# Mutating a nanobody against a Marinobacterium PqqD family protein

The target is the HPr-rel-A system PqqD family protein from Marinobacterium.

Target sequence: MDELRWYLDFSYAEASRRWQDGAVVFHPLSGDTFELNDLADHLLCCLDGQNPQTTESLIGQAAALYVEIEELPRIVGDTLHLLQECQLVRAL

Starting nanobody, numbered sequentially along the chain: QLQLVESGGGLVQAGGSLRLSCTASGSAKSMGWFRQGPGKEREFVAVILGSGGRPYYVDSVKGRFTISRDNAKNTLYLQMNSLKSEDTAVYYCAAAERGGRGFDYWGKGTRVTVSS

Folding the sequences together gives this model.
């Protein structure tokens, strides 16, 4: 039923700097720097220091943001896969 | 202006159960439950996205809490089983109208206290 569980292998709080509506993260292992929108920043915060979480749990946690509620499952899923391609999140 | 009124909170012993209700003054597209524990920020508990949508839960309550809604009564429910002390919080009902962004309407909350 639940297939993917997402997690970080670094400290997002230590690797990131945040502005009013976005963030920048420096990946400590790869050395890459990424600009992140509010949703990506929020998802990384939800995962920071936590046990792996399902996409479903992250969709619900994103519901607190001011985003399109009915599109939230798609938007969260798309954002997680982009973060995975950037090696900022991993999936089990 | 959509109004949300929670009920069903109270004092319960660990391992016990409570059922929360939230009655809305009109229909809403998406509804959910959030909670705020002592000294903590408000956190997500469970949500139903869309009137016929599937539920989503925070991992810490999966298997213990069940969210449901009765659209004919404009009422949202949260069945809370196997309660733990960390479930102690004020529980808030939230709702979004069709086509809205985020949850625009919030209830005043109902307090749940789980004692050992």
């Amino acid at each position: 039923m639940d297939e993917l569980r997402w997690y970080l292998d670094f400290s997002y709080a230590e690797a990131s700097r945040r502005w009013q509506d976005g963030a920048v993260v420096f990946h400590p292992l790869s050395g890459d720097t990424f600009e992140l929108n509010d949703l990506a920043d929020h998802l990384l915060c939800c995962l920071d220091g936590q046990n792996p979480q399902t996409t479903e749990s992250l969709i619900g946690q994103a519901a607190a943001l001011y985003v399109e509620i009915e599109e939230l499952p798609r938007i969260v899923g798309d954002t997680l896969h982009l973060l995975q391609e950037c090696q900022l999140v991993r999936a089990l | 202006q959509l109004q949300l009124v929670e009920s069903g909170g109270g004092l319960v012993q660990a391992g016990g159960s409570l059922r929360l209700s939230c009655t809305a003054s009109g229909s809403a597209k998406s509804m959910g439950w959030f909670r705020q524990g002592p000294g903590k920020e408000r956190e997500f508990v469970a949500v139903i996205l869309g009137s016929g949508g599937r539920p989503y839960y925070v991992d810490s309550v999966k298997g213990r809490f069940t969210i449901s809604r009765d659209n004919a009564k404009n009422t949202l429910y949260l069945q809370m089983n196997s309660l733990k002390s960390e479930d102690t919080a004020v529980y808030y009902c939230a709702a979004a109208e069709r086509g809205g962004r985020g949850f625009d309407y919030w209830g005043k909350g109902t307090r749940v206290t789980v004692s050992s």

All structures and effects on binding described here are computed rather than measured.

## S30R+G100M

The S30R+G100M variant is predicted to bind far less tightly than the starting design. Before mutation, binder Ser30 grazes target Ile69, and binder Gly100 lies lightly against target Val67, Glu68 and Ile69. The variant cannot be placed reliably on the target. Two long side chains may crowd this loop, but neither mutation can be blamed individually.

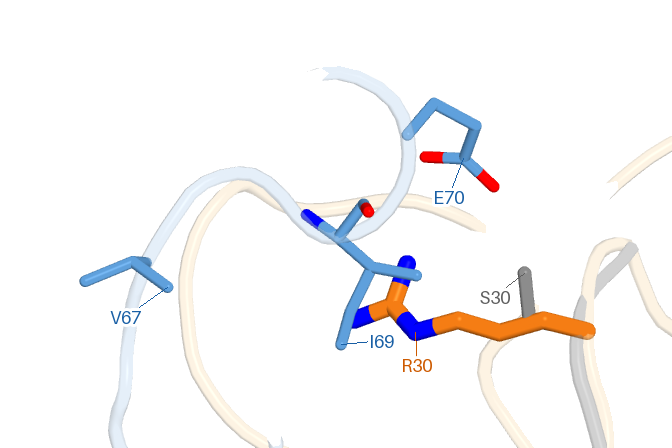
S30R laid onto the earlier pose, with the old side chain gray, the new one orange and target Val67, Ile69 and Glu70 blue. Dashes in these pictures mark polar contacts in a single prediction; some don't hold up in repeat predictions, and the text doesn't count them.

## R101I

The prediction for R101I is a large loss of binding relative to the starting design. Binder Arg101 rests against target Tyr66, Val67 and Glu68 and forms a salt bridge with the glutamate. Isoleucine cannot pair with that charge, which may matter in this background, although no trustworthy structure emerges to confirm it.

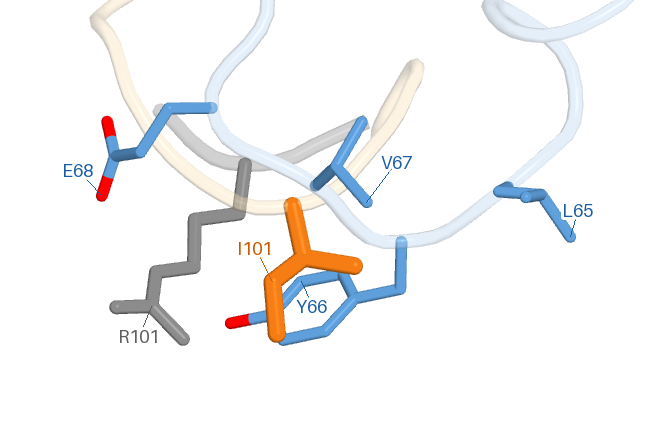
R101I laid onto the earlier pose, beside target Leu65, Tyr66, Val67 and Glu68.

## F103V

In the model, F103V appears to impair binding severely, so the starting design stays. Binder Phe103 presses against Ala63 in a target helix. The variant's placement is uncertain, but valine is plausibly too short to cover the same nonpolar surface.

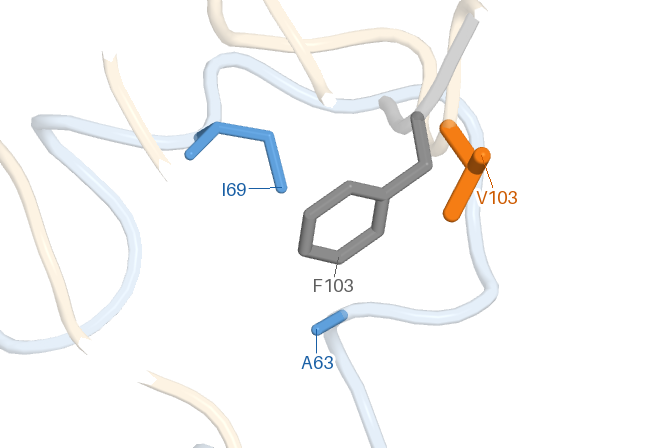
F103V superposed on the earlier pose, near target Ala63 and Ile69.

## K29Y+G52D

K29Y+G52D yields a binder expected to grip the target more firmly than the starting design. Binder Lys29 only brushes target Glu70, whereas Tyr29 settles against it. Binder position 52 makes no lasting target contact as either glycine or aspartate. The added packing is the visible change, but this variant cannot divide the credit between its mutations. Both are carried forward in the best design so far.

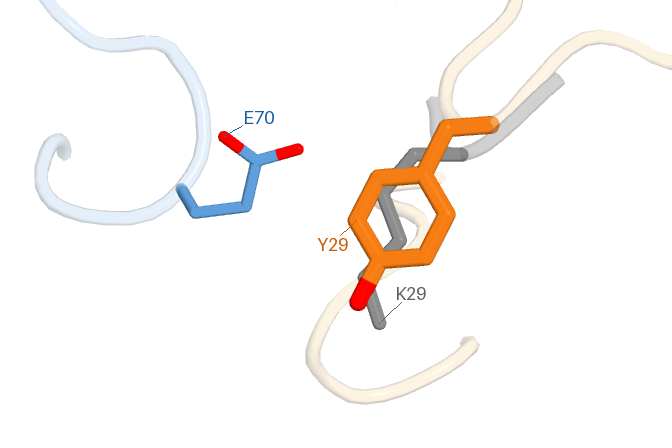
K29Y beside target Glu70.

## R101K

By prediction, R101K should bind about as well as the best design so far. In this background, binder Arg101 lies against target Tyr66 and Val67 without its earlier salt bridge. Lysine, also long and positive, keeps those contacts, which probably explains the tie. The mutation is not kept.

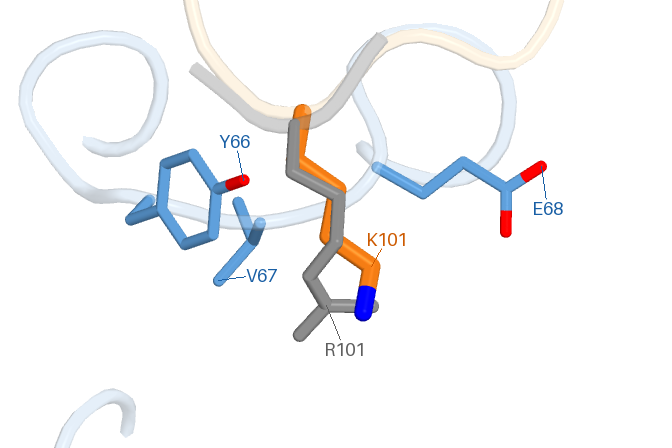
R101K beside target Tyr66, Val67 and Glu68.

## G102A

The computed verdict on G102A is essentially no change in binding. Binder Gly102 makes a backbone-to-backbone hydrogen bond with target Val67, while Ala102 merely skims target Ala64, Leu65 and Val67. The contacts do not explain why losing the bond costs so little. Glycine stays.

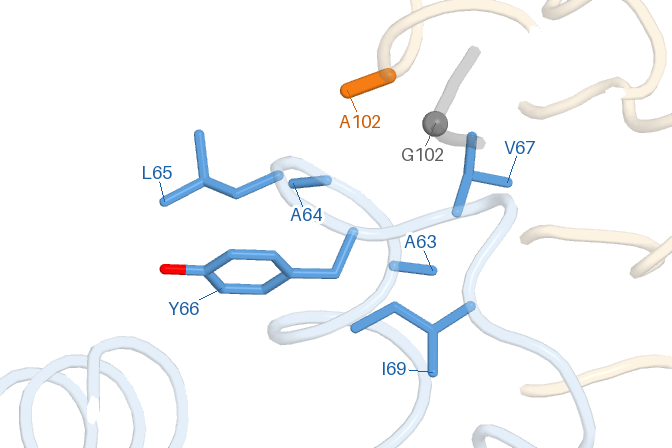
G102A with target Ala63 through Val67 and Ile69.

## F103M

F103M appears to weaken modelled binding and is set aside. In the best design so far, binder Phe103 contacts both Ala63 and Ile69 of the target, but methionine scarcely reaches Ala63. Binder Ala96 picks up target Ile69, yet binder Tyr56 loses target Pro73, and the backbone hydrogen bond linking binder Tyr57 to target Glu56 disappears. Replacing a rigid ring with a flexible chain may thus shift how the whole nanobody sits.

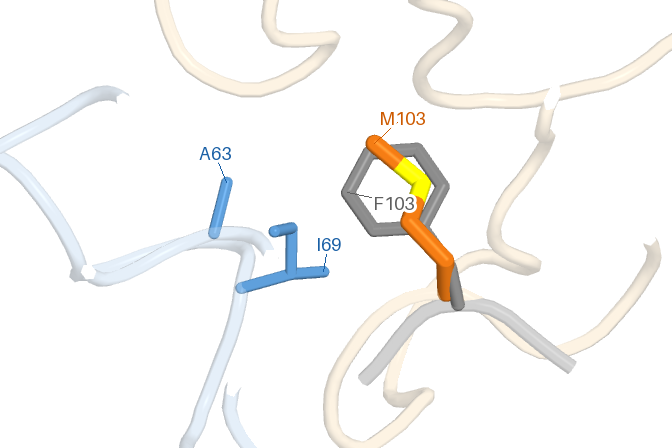
F103M near target Ala63 and Ile69.

## F103Y

F103Y gives a binder predicted to hold the target less firmly than the best design so far. The ring exchanges target Ala63 and Ile69 for Ala64, and binder Tyr57 again loses its backbone hydrogen bond to target Glu56. Tyrosine adds only a hydroxyl, but burying an unpaired polar group is costly, which may displace the ring. Phenylalanine stays.

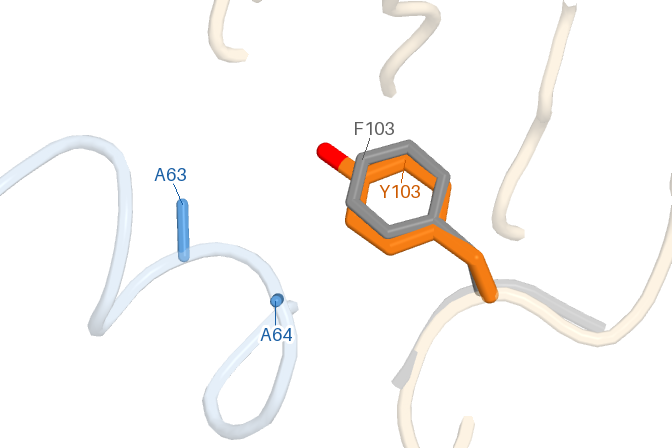
F103Y near target Ala63 and Ala64, with the old binder laid onto the new pose.

## Y56L

The Y56L variant is expected to bind less tightly than the best design so far. Binder Tyr56 lies across target Glu56, Ile59 and Pro73, all in helices. No dependable placement is found with leucine, whose branched side chain may fit this surface less well than a flat ring.

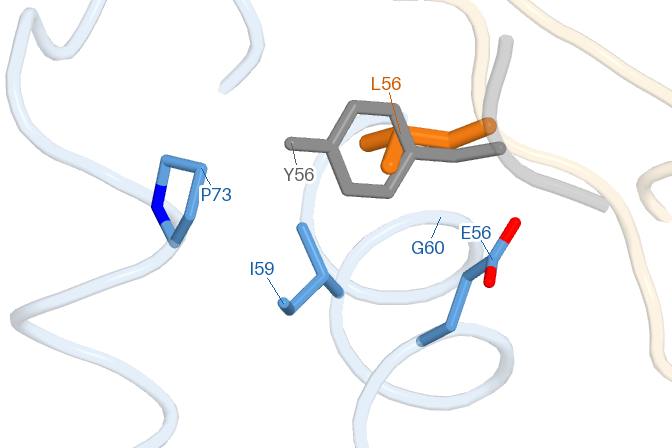
Y56L with target Glu56, Ile59, Gly60 and Pro73.

## Y56R

For Y56R, the prediction is a loss of binding, and tyrosine stays. Binder Arg56 keeps contact with target Ile59 and Pro73, and both it and binder Arg54 form salt bridges with target Glu56. That glutamate, however, gives up its salt bridge with binder Lys62 and its backbone hydrogen bond with binder Tyr57. The new charge pairs seem to displace a better arrangement.

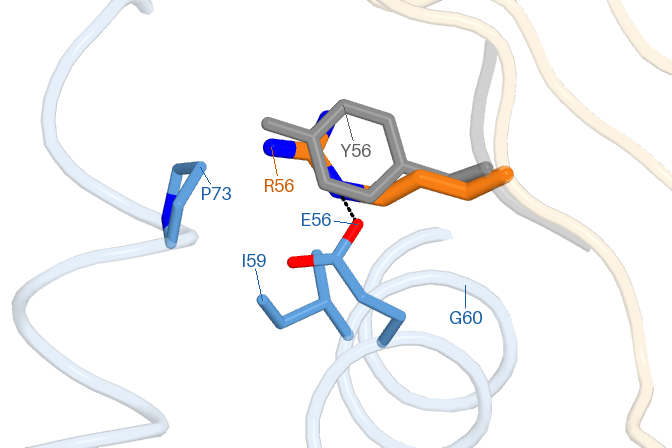
Y56R beside target Glu56, Ile59, Gly60 and Pro73.

## S30N

S30N appears to impair computed binding and is not kept. Binder Ser30 lightly touches target Ile69 and Glu70, whereas Asn30 grazes target Ala63 and Val67. Binder Arg98 gains a salt bridge with target Glu70, but binder Phe103 comes away from target Ala63. The lost nonpolar contact may outweigh the new ion pair.

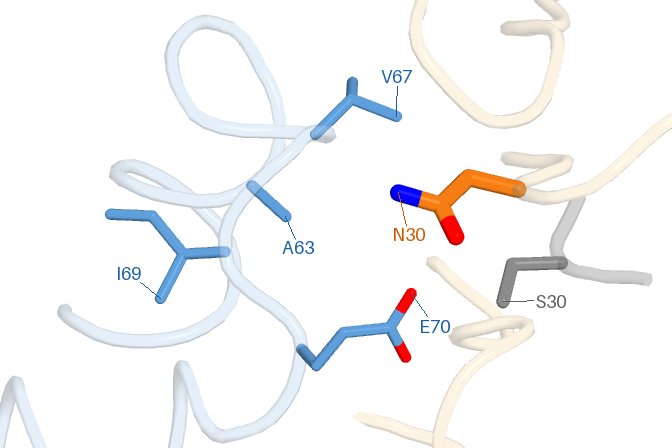
S30N with target Ala63, Val67, Ile69 and Glu70.

## Y56P

Y56P yields a binder modelled to grip about as firmly as the best design so far. Binder Pro56 retains target Glu56 and Ile59 and trades Pro73 for Gly60, while binder Phe44 gains contact with target Ser57. Proline's compact ring may compensate for its shorter reach by nestling against the helix. With no clear gain, tyrosine stays.

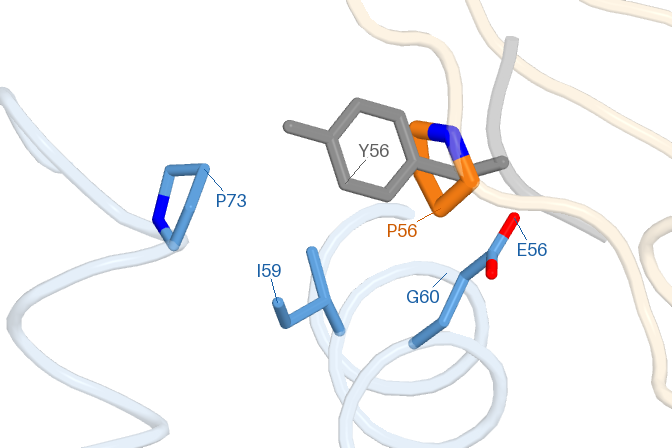
Y56P near target Glu56, Ile59, Gly60 and Pro73.

## Y56T

The Y56T variant is predicted to bind far less tightly than the best design so far, and its position on the target is unresolved. Threonine is small and polar, and probably cannot replace the tyrosine's packing against target Glu56, Ile59 and Pro73. Size alone is an unlikely cause, since proline is tolerated.

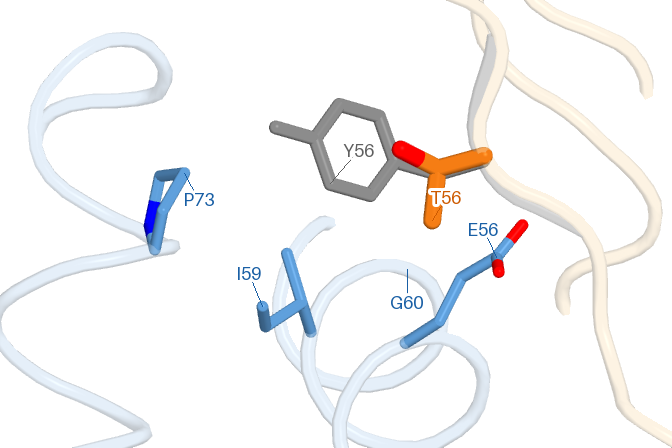
Y56T laid onto the earlier pose, with target Glu56, Ile59, Gly60 and Pro73.

## G100Q+R101F

The computed result for G100Q+R101F is a loss of binding, and neither mutation is kept. Binder Gly100 forms a backbone-to-backbone hydrogen bond with target Ile69, whereas Gln100 only brushes target Val67 and Glu68. Binder Phe101 keeps target Tyr66 but loses Val67, and the backbone hydrogen bond between binder Tyr57 and target Glu56 is also lost. Glycine may permit a loop shape that glutamine disfavors, though the two mutations' effects are not separated.

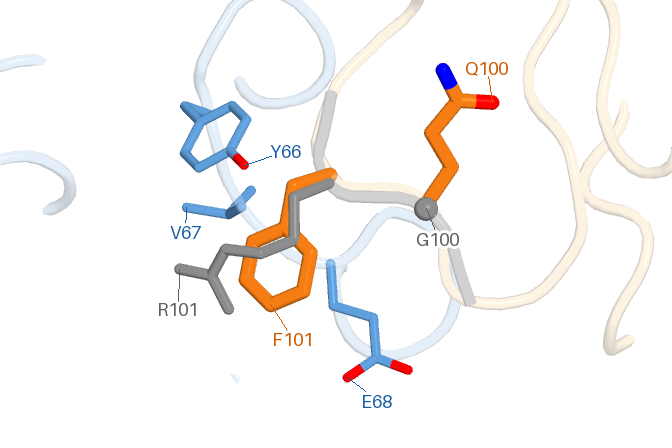
G100Q+R101F beside target Tyr66, Val67 and Glu68.

## R101V

R101V appears to improve predicted binding and joins K29Y+G52D in the best design so far. Binder Val101 gives up arginine's packing against target Tyr66 and Val67 and only skims Glu68. The gains lie elsewhere: binder Gly102 makes a backbone hydrogen bond to target Glu68, and binder Tyr29 hydrogen-bonds to target Glu70. Valine may let the binder loop settle differently. The similar isoleucine fares badly, but in the starting background, where it removes a salt bridge, so the two are not directly comparable.

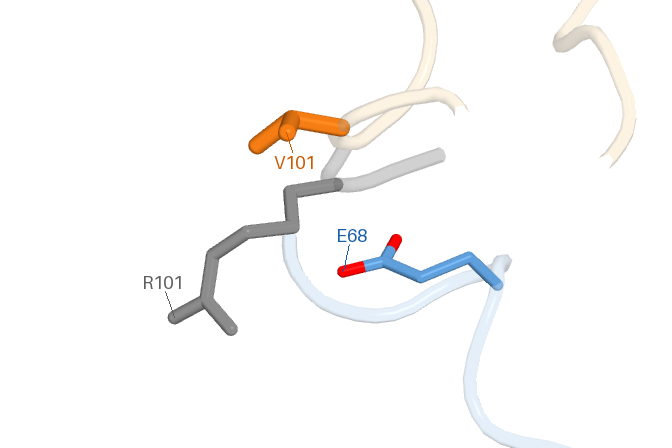
R101V near target Glu68, with the old binder laid onto the new pose.

## Y29K

Y29K yields a binder expected to grip more firmly than the best design so far, and it is carried forward. The hydrogen bond from binder Tyr29 to target Glu70 becomes a salt bridge from Lys29, a natural partner for an acidic loop residue. The same lysine hardly reaches that glutamate in the starting design, which suggests that its value depends on the other mutations present.

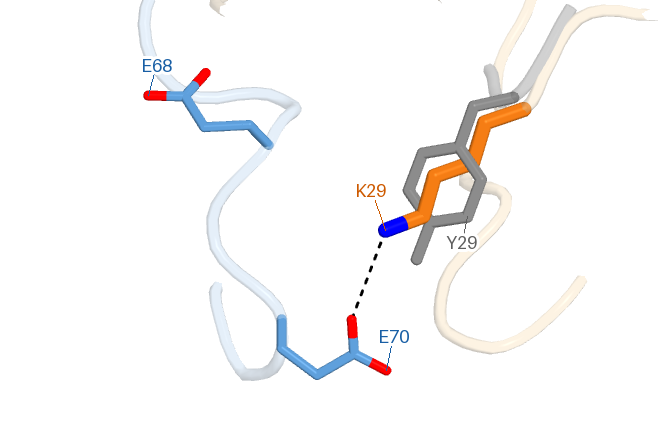
Y29K beside target Glu68 and Glu70.

## The resulting design and what the target wants

The best design overall is: QLQLVESGGGLVQAGGSLRLSCTASGSAKSMGWFRQGPGKEREFVAVILGSDGRPYYVDSVKGRFTISRDNAKNTLYLQMNSLKSEDTAVYYCAAAERGGVGFDYWGKGTRVTVSS

With lysine restored at binder position 29, it differs from the start only by G52D+R101V. It is predicted to bind far better than the start, with moderate confidence in the modelled interface. G52D is never tested alone, so its contribution remains unknown.

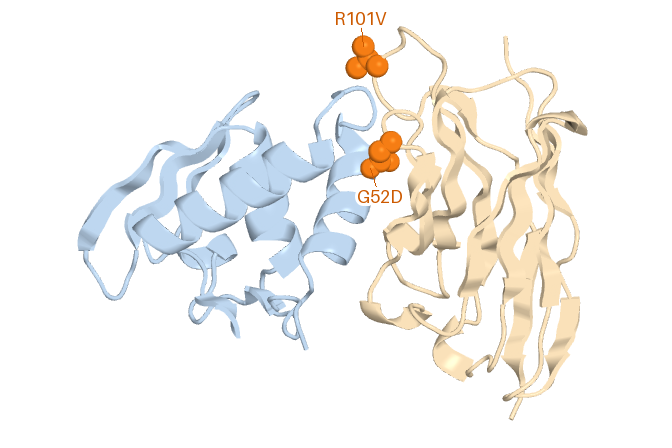
The whole final complex, with the target pale blue, the binder pale orange and the side chains changed by G52D+R101V as orange spheres.

The predictions favor a nonpolar center laid against the target's helical surface. Binder Phe103 covers target Ala63, Ala64 and Val67, and phenylalanine outperforms valine, methionine and tyrosine there. Binder Tyr56 spans target Glu56, Ile59 and Pro73; proline is tolerated, but leucine, arginine and especially threonine are disfavored. Binder Phe34, Phe44, Leu49 and Ala96 add packing, though none is varied.

Around this center, the predictions favor complementary charges: binder Lys29 with target Glu70, binder Lys62 with target Glu3 and Glu56, and binder Asp59 with target Arg5. Only the first pairing is probed directly, and new salt bridges that come at the expense of existing contacts bring no predicted benefit.

Along the target loop from Val67 to Glu70, the predictions favor compact binder residues in the final background: serine at 30, glycine at 100, valine at 101 and, at 102, a glycine that makes a backbone hydrogen bond, although alanine ties in an earlier design. Larger side chains at binder positions 30 and 100 are best avoided, with the caution that the evidence at 100 comes only from paired mutations.